The target is an archaeal transcriptional regulator of the ArsR family, a group of DNA-binding proteins. The binder was an antibody Fv, with residues numbered sequentially along each chain.

Target sequence: MSENMCGSETFDGIPEVPDEVGGMVERAGGIDKIVRGLPSEDVLTEKCQIFAALSSSVRLRIMYILAGADLCPSAIKVLTGMSESRISYHLDILEGAGLVKHGPWRRWRIYSLTEEGRAFMYASERSDANAI

The site was mostly helical. One stretch of the target ran from Cys48 to Arg59, and another from Lys77 through a loop at Met82 and Ser83 into a helix carrying Glu84, Ser85, Arg86, Tyr89, His90, Asp92 and Ile93. All structures and binding effects here are model predictions, and experiments might show something different.

Starting design: VH: DVQLQESGPSLVKPSQTLSLTCSVTGDSISKGLWSWIRKFPGNRLEYMGYVDDYGETEYNPSLKSRISITRDTSKNQYYLDLNSVTTEDTATYYCANLLKDYWGQGTLVTVSA VL: DIVLTQSPATLSVTPGNSVSLSCRASQSVYNFLHWYQQKSHESPRLLIKYANKLESGIPSRFSGSGSGTDFTLSINSVETEDFGMYFCQQVLTDNPTFGGGTKLEIK

This is the structural model for those sequences.
């Protein structure tokens, strides 16, 4: 029971895989643990919403800008050259996807990345650095 | 209180230009996305486009060859010009700011010979 | 363009009963869908943003659900002021298309 083969019946209905793959499945705690670790359909749907919100060069640029500093829409306007109303439109989309949030600071409305937004930017920035 | 009011002719002949004005009171159009939307007979709504803070526009691709949206911030008005109209352009035309959920009352424009 | 198909075209209901209005998109719009109400002789009014976020001032008998291609607007215990047209709008793309509308009328 300690070894599996690809292309033949395995016990518990697990398909035959190369020995290396079978060993990886066992080190992960077996098929049942892997399946229990899968995200729910609701979680997968939320992630798809995030990717849809990020499928825009404008919104990605706003995300990179906010990764560097928390900013009001007026500051983002200066950094992008876009109208403040177009920026507010894109910030609303990003906020609807849970990637940005806003709050008061003195007399300004300040936008910042959420923890989810920062996590995406951290992964993106590491990918950019590895490409060099 | 913010009010949007459409004005212009209610009857336009085919091949002419349909021209409408939206007069805004209670808020400045110098900021915002100021849109035109139309409702056809049979209640179908169509987004037409907007003009932004810089006077730059985004248009529905199906209308892009014949639509123009402009503004005059000193009058607090923005405008729709739709060239080369046909009877299929008969609709109730609304000015709107969708982000703020501001809408005008709508004006019926009939295109007829 | 993303086509939104609303069904039924007309829905007759006795006040006090509950209804569900359907909006189906030709491709996934994720949660980027808004719902509007337009009563006779009035301008449209935003009810729900992003599939399920009820706008301020809208009665709690209104709710939205769904994602991807299938969306539902529900009205629990319909009141006489609820009769009129209901439109869905996708806001995923730069051309935010509307559905064909559902007329809610008294039975």
């Amino acid at each position: 029971m300690s070894e599996n083969m690809c292309g033949s019946e395995t016990f518990d209905g697990i398909p035959e895989v190369p020995d290396e793959v079978g060993g990886m499945v066992e080190r992960a705690g077996g098929i049942d643990k892997i399946v229990r670790g899968l995200p729910s359909e609701d979680v997968l749907t939320e992630k798809c919403q995030i990717f849809a919100a990020l499928s825009s060069s404008v919104r990605l640029r706003i995300m990179y800008i906010l990764a560097g500093a928390d900013l009001c829409p007026s500051a983002i306007k200066v950094l992008t050259g876009m109208s403040e109303s177009r920026i507010s439109y894109h910030l609303d989309i990003l906020e609807g996807a849970g990637l940005v949030k806003h709050g008061p600071w003195r007399r300004w409305r300040i936008y910042s990345l959420t923890e989810e937004g920062r996590a995406f930017m951290y992964a993106s920035e590491r990918s950019d650095a590895n490409a060099i | 209180d913010v009010q949007l009011q459409e004005s212009g002719p209610s009857l336009v002949k085919p091949s002419q230009t349909l021209s409408l004005t939206c007069s805004v009171t209670g808020d400045s159009i110098s900021k915002g996305l100021w849109s035109w939307i139309r409702k056809f007979p049979g209640n179908r709504l169509e987004y037409m486009g907007y003009v932004d803070d810089y006077g730059e526009t985004e248009y529905n691709p199906s209308l892009k060859s014949r639509i123009s949206i402009t503004r005059d911030t000193s009058k607090n008005q923005y405008y729709l010009d739709l060239n080369s109209v046909t009877t299929e352009d008969t609709a109730t035309y609304y000015c709107a700011n969708l982000l703020k959920d501001y809408w005008g009352q709508g004006t019926l424009v009939t295109v007829s010979a | 363009d993303i086509v939104l198909t609303q069904s039924p075209a007309t829905l007759s209901v006795t006040p006090g009963n509950s209804v569900s209005l359907s909006c189906r998109a030709s491709q996934s719009v994720y949660n980027f869908l808004h719902w509007y109400q337009q009563k006779s002789h009035e301008s449209p009014r935003l009810l729900i943003k992003y599939a399920n976020k009820l706008e301020s001032g809208i009665p709690s008998r209104f709710s939205g659900s769904g994602s991807g291609t299938d969306f539902t607007l529900s009205i629990n215990s319909v009141e006489t002021e609820d009769f009129g047209m209901y439109f869905c709008q996708q806001v995923l793309t730069d051309n935010p298309t509307f559905g064909g509308g559902t007329k809610l009328e008294i039975k």

At the outset, the heavy chain covered the target from Lys77 to Tyr89, while the light chain lay against Cys48 to Ala53 and reached Asp92 and Ile93. Each variant was compared with the working design, the best one found up to that point.

The first variant paired heavy-chain L33K with light-chain K49Y. Leu33 had rested against the target's Ser85 and Tyr89, and Lys49 had formed a salt bridge with its Asp92. In the model, the pair appeared to leave the binder worse at binding, and it was dropped. The variant could not be placed reliably on the target. Putting a charge into a packed spot and removing a salt bridge could each have hurt, but their effects could not be separated.

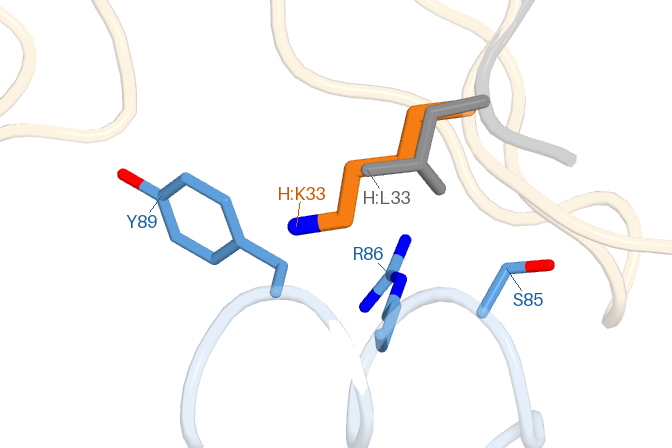
Heavy-chain L33K laid onto the earlier design's pose near target Ser85, Arg86 and Tyr89, with the old side chain gray, the new one orange and target residues blue. Throughout, dashed lines are the polar contacts of just the one model drawn; the text goes by what most predictions agree on, which may be fewer bonds.

Light-chain V91T replaced a CDR-L3 valine that only grazed the target's Tyr89. If tested, this variant would be expected to come out behind the working design, so it was set aside. Its binding position was uncertain. Threonine is about the size of valine, with a hydroxyl in place of a methyl, and the contacts did not explain the loss.

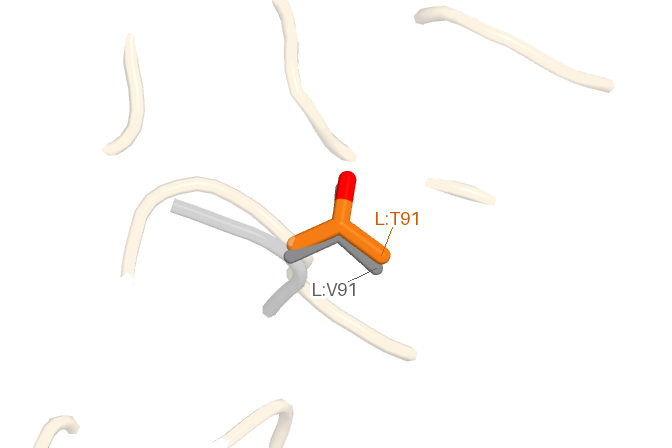
Light-chain V91T, with no target residue close enough to be drawn.

Light-chain S28N changed a CDR-L1 serine that had no consistent contact with the target. The predicted effect on binding was about nil, and the serine stayed. Asparagine made no lasting contact either, which probably explains the indifference. Elsewhere, heavy-chain Asp52 stopped packing against the target's Arg86.

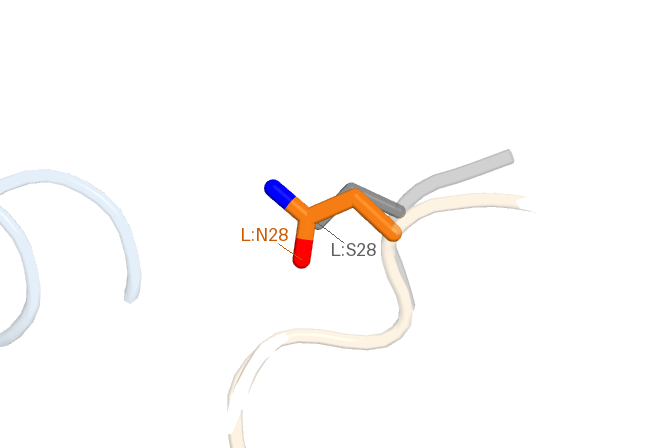
Light-chain S28N, with no target residue near enough to appear.

Light-chain Y30N exchanged a CDR-L1 tyrosine that lay across the target's Cys48, Gln49 and Ala52. Binding-wise, the variant was predicted to be impaired, and it was not kept. No dependable pose emerged. In this setting, the broad ring may have supplied packing that a small amide could not replace.

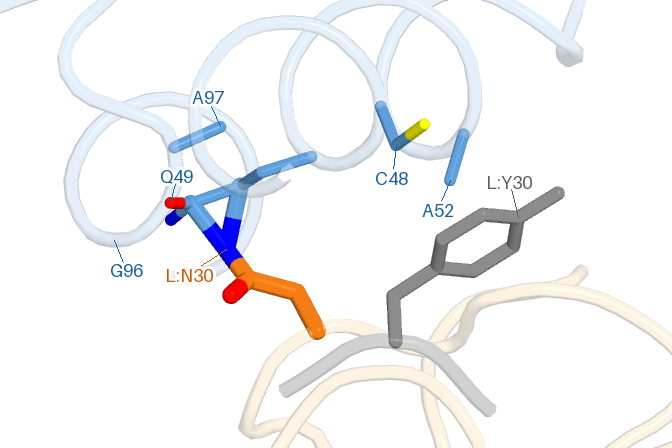
Light-chain Y30N beside target Cys48, Gln49 and Ala52.

The next variant combined heavy-chain L99M with light-chain Y30N, F32Y and D94E. Leu99 had touched the target's Tyr89, Tyr30 its Cys48, Gln49 and Ala52, and Phe32 its Ala53 and Ile93, while Asp94 had no regular partner. Together, these appeared to make a better binder in the model, and the variant became the working design.

Heavy-chain Met99 still met target Tyr89. On the light chain, Asn30 packed against Gln49, Tyr32 lay on Ile93 and hydrogen-bonded to its backbone, and Glu94 formed a salt bridge with Arg86 and a hydrogen bond with His90. Light-chain Val91 gained a backbone hydrogen bond to the target's Tyr89, and Leu92 reached its Ala52 and Arg59. Meanwhile, heavy-chain Asp52 lost its salt bridge to Arg86, and light-chain Asn31 left Gln49. Closer engagement of CDR-L3 may have outweighed those losses, though no single substitution could take the credit.

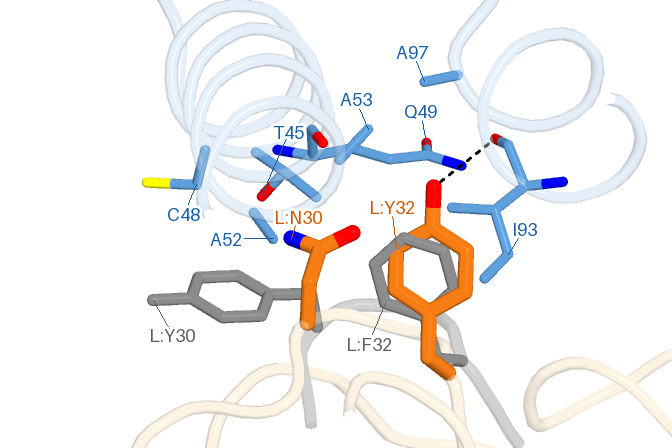
Light-chain F32Y and Y30N with target Cys48, Gln49, Ala52, Ala53 and Ile93.

Heavy-chain Y54D altered a CDR-H2 tyrosine that leaned on the target's Lys77, Met82 and Ser83. In a test, it would be expected to finish ahead of the working design, and it was carried forward. Aspartate gave up Met82, stayed against Ser83 and formed a salt bridge with Lys77. Pairing with the lysine's positive charge was evidently worth more than the ring's packing.

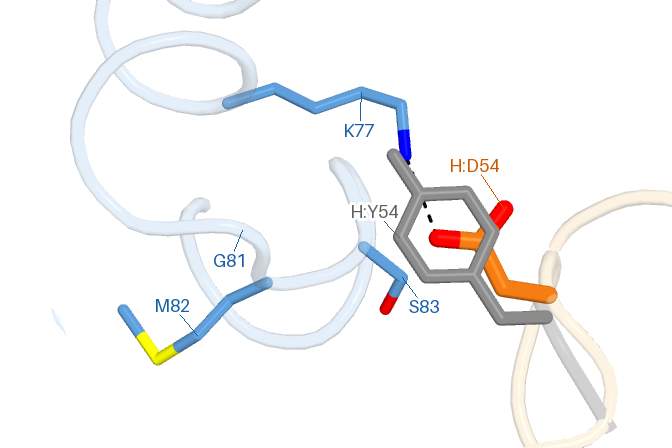
Heavy-chain Y54D next to target Lys77, Met82 and Ser83.

Heavy-chain L33W, D52L and D53H then came together with light-chain L92F. Leu33 had packed on the target's Ser85 and Tyr89, Asp52 had hydrogen-bonded to Ser83, and Asp53 to Ser85 and the backbone of Glu84 and Ser85. Leu92 had touched target Ala52 and made a backbone hydrogen bond with Arg59. The prediction was strongly unfavorable, and all four were discarded. The model could not settle on a pose. Losing both carboxylates while adding bulky rings plausibly disrupted a close polar fit.

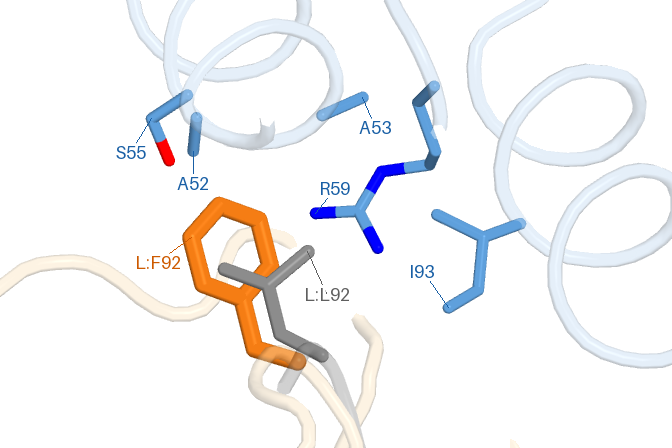
Light-chain L92F laid onto the earlier design's pose near target Ala52, Ala53, Arg59 and Ile93.

Heavy-chain M99L and light-chain N30Y restored two starting residues. Met99 had been against the target's Tyr89, and Asn30 against Gln49, by now with a hydrogen bond to its backbone. Predicted binding was badly impaired, so Met99 and Asn30 remained. No trustworthy pose was found. Tyrosine had been preferable at position 30 in the starting design, so either the surrounding substitutions had changed what fitted there or the methionine mattered in its own right.

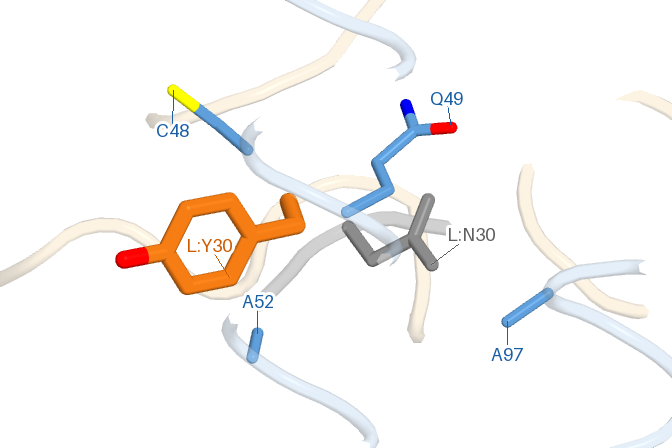
Light-chain N30Y near target Cys48, Gln49 and Ala52.

Light-chain E94D shortened the glutamate that paired with the target's Arg86, hydrogen-bonded to His90 and packed against Tyr89 and His90. In the model, this appeared to weaken binding, and the glutamate was retained. Aspartate merely brushed His90. Since the charge was unchanged, the likely issue was reach: glutamate's extra methylene carried the carboxylate to its partners.

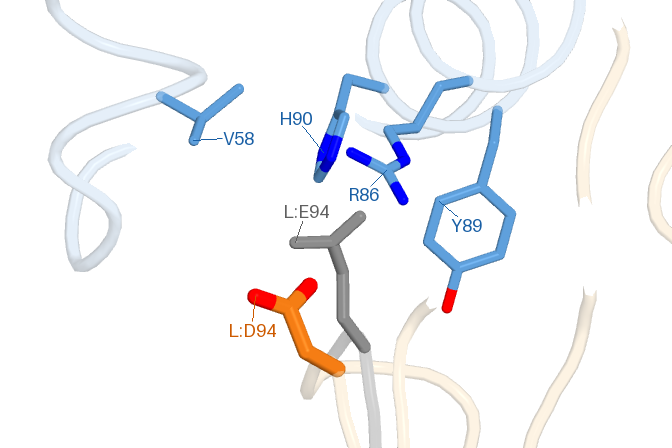
Light-chain E94D with target Arg86, Tyr89 and His90.

Heavy-chain D53S replaced the aspartate nestled against the target's Ser83 and Ser85, where it bonded to Ser85 and the backbone of Glu84 and Ser85. If tested, the variant would be expected to fall far behind the working design, and it was rejected. Its placement was unreliable. A carboxylate is well suited to accepting hydrogen bonds from the exposed backbone amides at the start of a helix, and serine's short, neutral side chain probably could not do the same job.

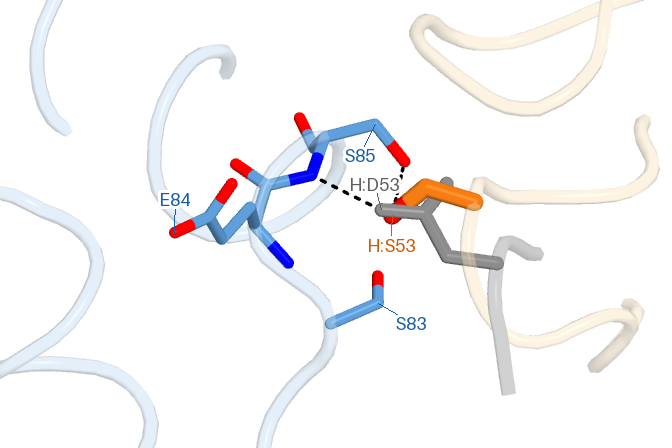
Heavy-chain D53S beside target Ser83, Glu84 and Ser85.

Light-chain V91T was tried again, now that Val91 made a backbone hydrogen bond with the target's Tyr89. The predicted effect was strongly favorable, and it joined the working design. Thr91 kept that bond, and neighboring Leu92 added its own backbone bond to Tyr89. Heavy-chain Tyr50 gained a hydrogen bond to target Arg86, while heavy-chain Leu33 lost touch with Tyr89. Light-chain Tyr32 moved its hydrogen bond from the target's Ile93 backbone to that of Asp92 and came away from Gly96. The benefit seemed to lie in a resettling of the interface, which may have been possible only after the intervening substitutions.

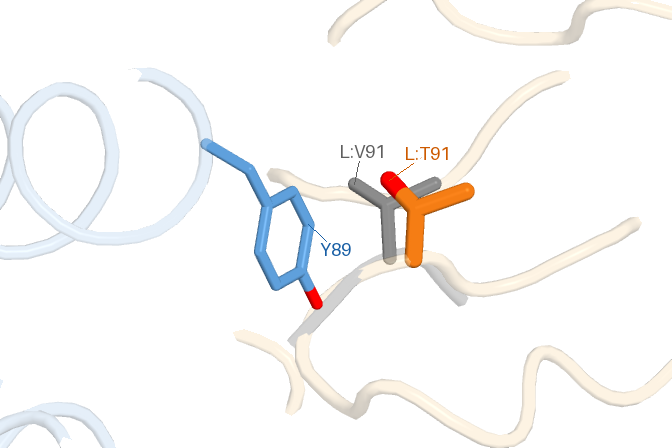
Light-chain V91T next to target Tyr89.

Light-chain S28N returned alongside light-chain P96K. Ser28 now skimmed the target's Gln49 and Ala52, while Pro96 had no persistent contact. Binding was predicted to improve, and both were adopted. Asn28 packed against target Ala52, and Lys96 against Tyr89, which heavy-chain Met99 no longer touched. The longer side chains may have filled gaps at the interface. S28N had been neutral earlier, but in a different background, so the gain could not be assigned to P96K alone.

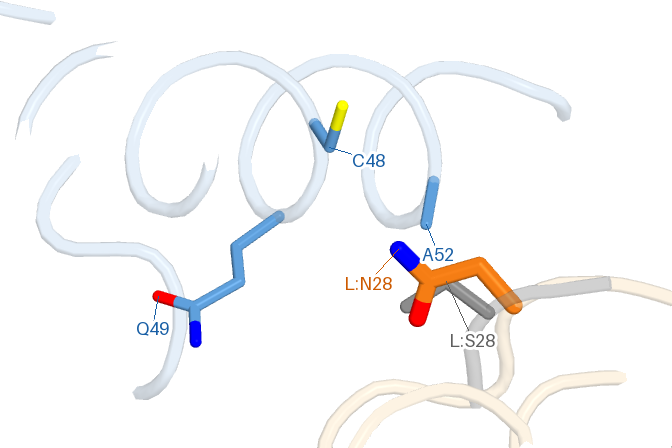
Light-chain S28N with target Cys48, Gln49 and Ala52.

Light-chain Y32V swapped out the tyrosine that lay on the target's Ile93 and hydrogen-bonded to the backbone of Asp92. In the model, it appeared to leave a poorer binder, and the tyrosine stayed. Valine still touched Ile93 but had no hydroxyl for the bond. Light-chain Lys96 gained a hydrogen bond to target Tyr89, yet light-chain Asn28 and Leu92 lost Ala52, and heavy-chain Glu58 stopped packing on Arg86. The tyrosine may have steadied contacts beyond its own.

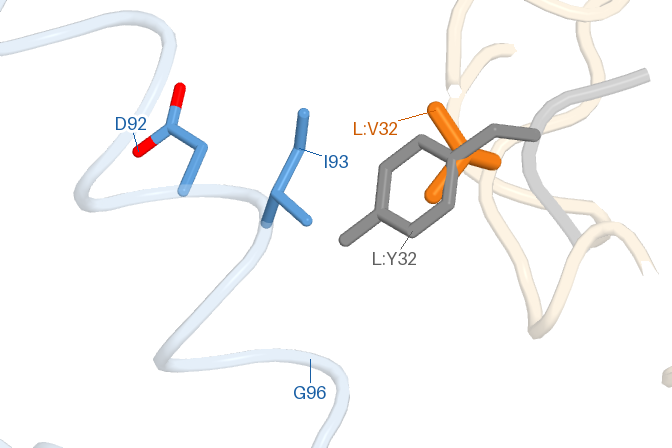
Light-chain Y32V near target Asp92, Ile93 and Gly96.

Light-chain Y32L was paired with light-chain Y50F, changing that same tyrosine and another that only lightly touched the target's Asp92. If tested, the pair would be expected to trail the working design, and neither was kept. Leu32 packed on Ile93 without the hydrogen bond, and Phe50 had no stable contact. Light-chain Asn28 lost target Ala52, and Leu92 its backbone bond to Arg59. As with valine, hydrophobic contact alone seemed insufficient at position 32, although Y50F may have contributed.

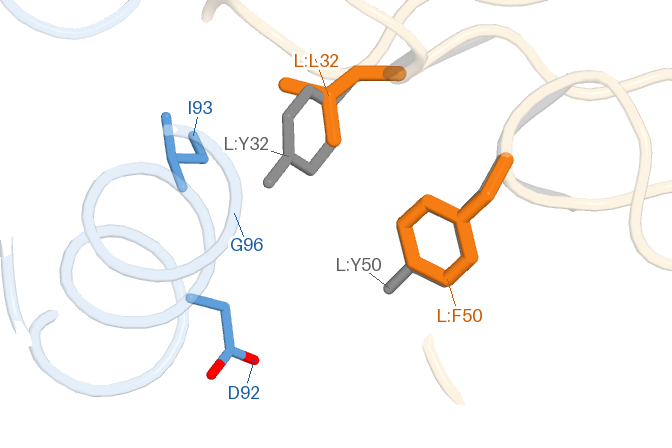
Light-chain Y32L and Y50F with target Asp92, Ile93 and Gly96.

Another variant joined heavy-chain L33Y with light-chain Y32Q, Y50W and L92F. Leu33 had rested on the target's Ser85, Tyr32 had engaged Asp92 and Ile93, and Tyr50 had grazed Asp92. Leu92 had packed on Ala52 and made backbone bonds with Arg59 and Tyr89. The set was predicted to be highly unfavorable and was abandoned. It yielded no convincing pose. Crowding by three larger aromatics, loss of Tyr32, or both could have been responsible.

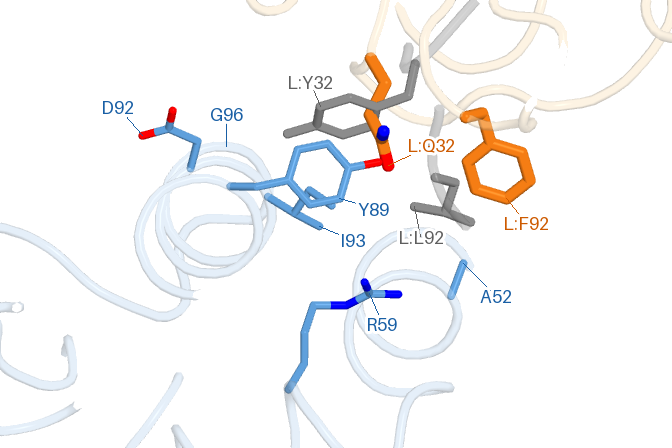
Light-chain L92F and Y32Q among target Ala52, Arg59, Tyr89, Asp92 and Ile93.

The best design overall was therefore the one reached with S28N and P96K. It carried heavy-chain Y54D and L99M, and light-chain S28N, Y30N, F32Y, V91T, D94E and P96K. Its interface was modelled with confidence, and its predicted binding was far better than that of the start.

Final design: VH: DVQLQESGPSLVKPSQTLSLTCSVTGDSISKGLWSWIRKFPGNRLEYMGYVDDDGETEYNPSLKSRISITRDTSKNQYYLDLNSVTTEDTATYYCANLMKDYWGQGTLVTVSA VL: DIVLTQSPATLSVTPGNSVSLSCRASQNVNNYLHWYQQKSHESPRLLIKYANKLESGIPSRFSGSGSGTDFTLSINSVETEDFGMYFCQQTLTENKTFGGGTKLEIK

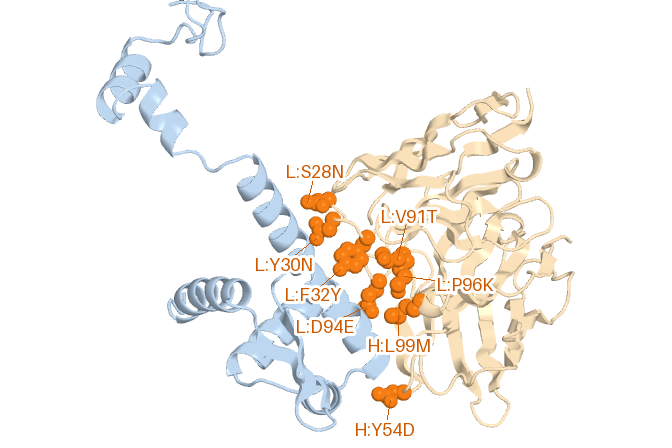
The whole final complex, with the target pale blue, the binder pale orange and side chains that differ from the start shown as orange spheres.

Against this target, the predictions favored well-placed acidic side chains: heavy-chain Asp53 at the target's Ser83 to Ser85, heavy-chain Asp54 opposite Lys77, and light-chain Glu94, long enough to reach Arg86 and His90. Heavy-chain Lys31 complemented target Glu84, while heavy-chain Tyr50 and Glu58 also held Arg86. On the light chain, the predictions favored Tyr32, with a ring for the target's Ile93 and a hydroxyl for the nearby backbone, and a CDR-L3 whose residues 91 to 93 made backbone hydrogen bonds with target Tyr89. Thr91 and Asn30 were favored only in the company of other substitutions, and Asn28 and Lys96 were beneficial as a pair.

The predictions argued against removing the carboxylate at heavy-chain 53, shortening the one at light-chain 94, or putting an aliphatic residue at light-chain 32. Aromatics at heavy-chain 33 and light-chain 92 also looked risky, though they were only tried in combinations.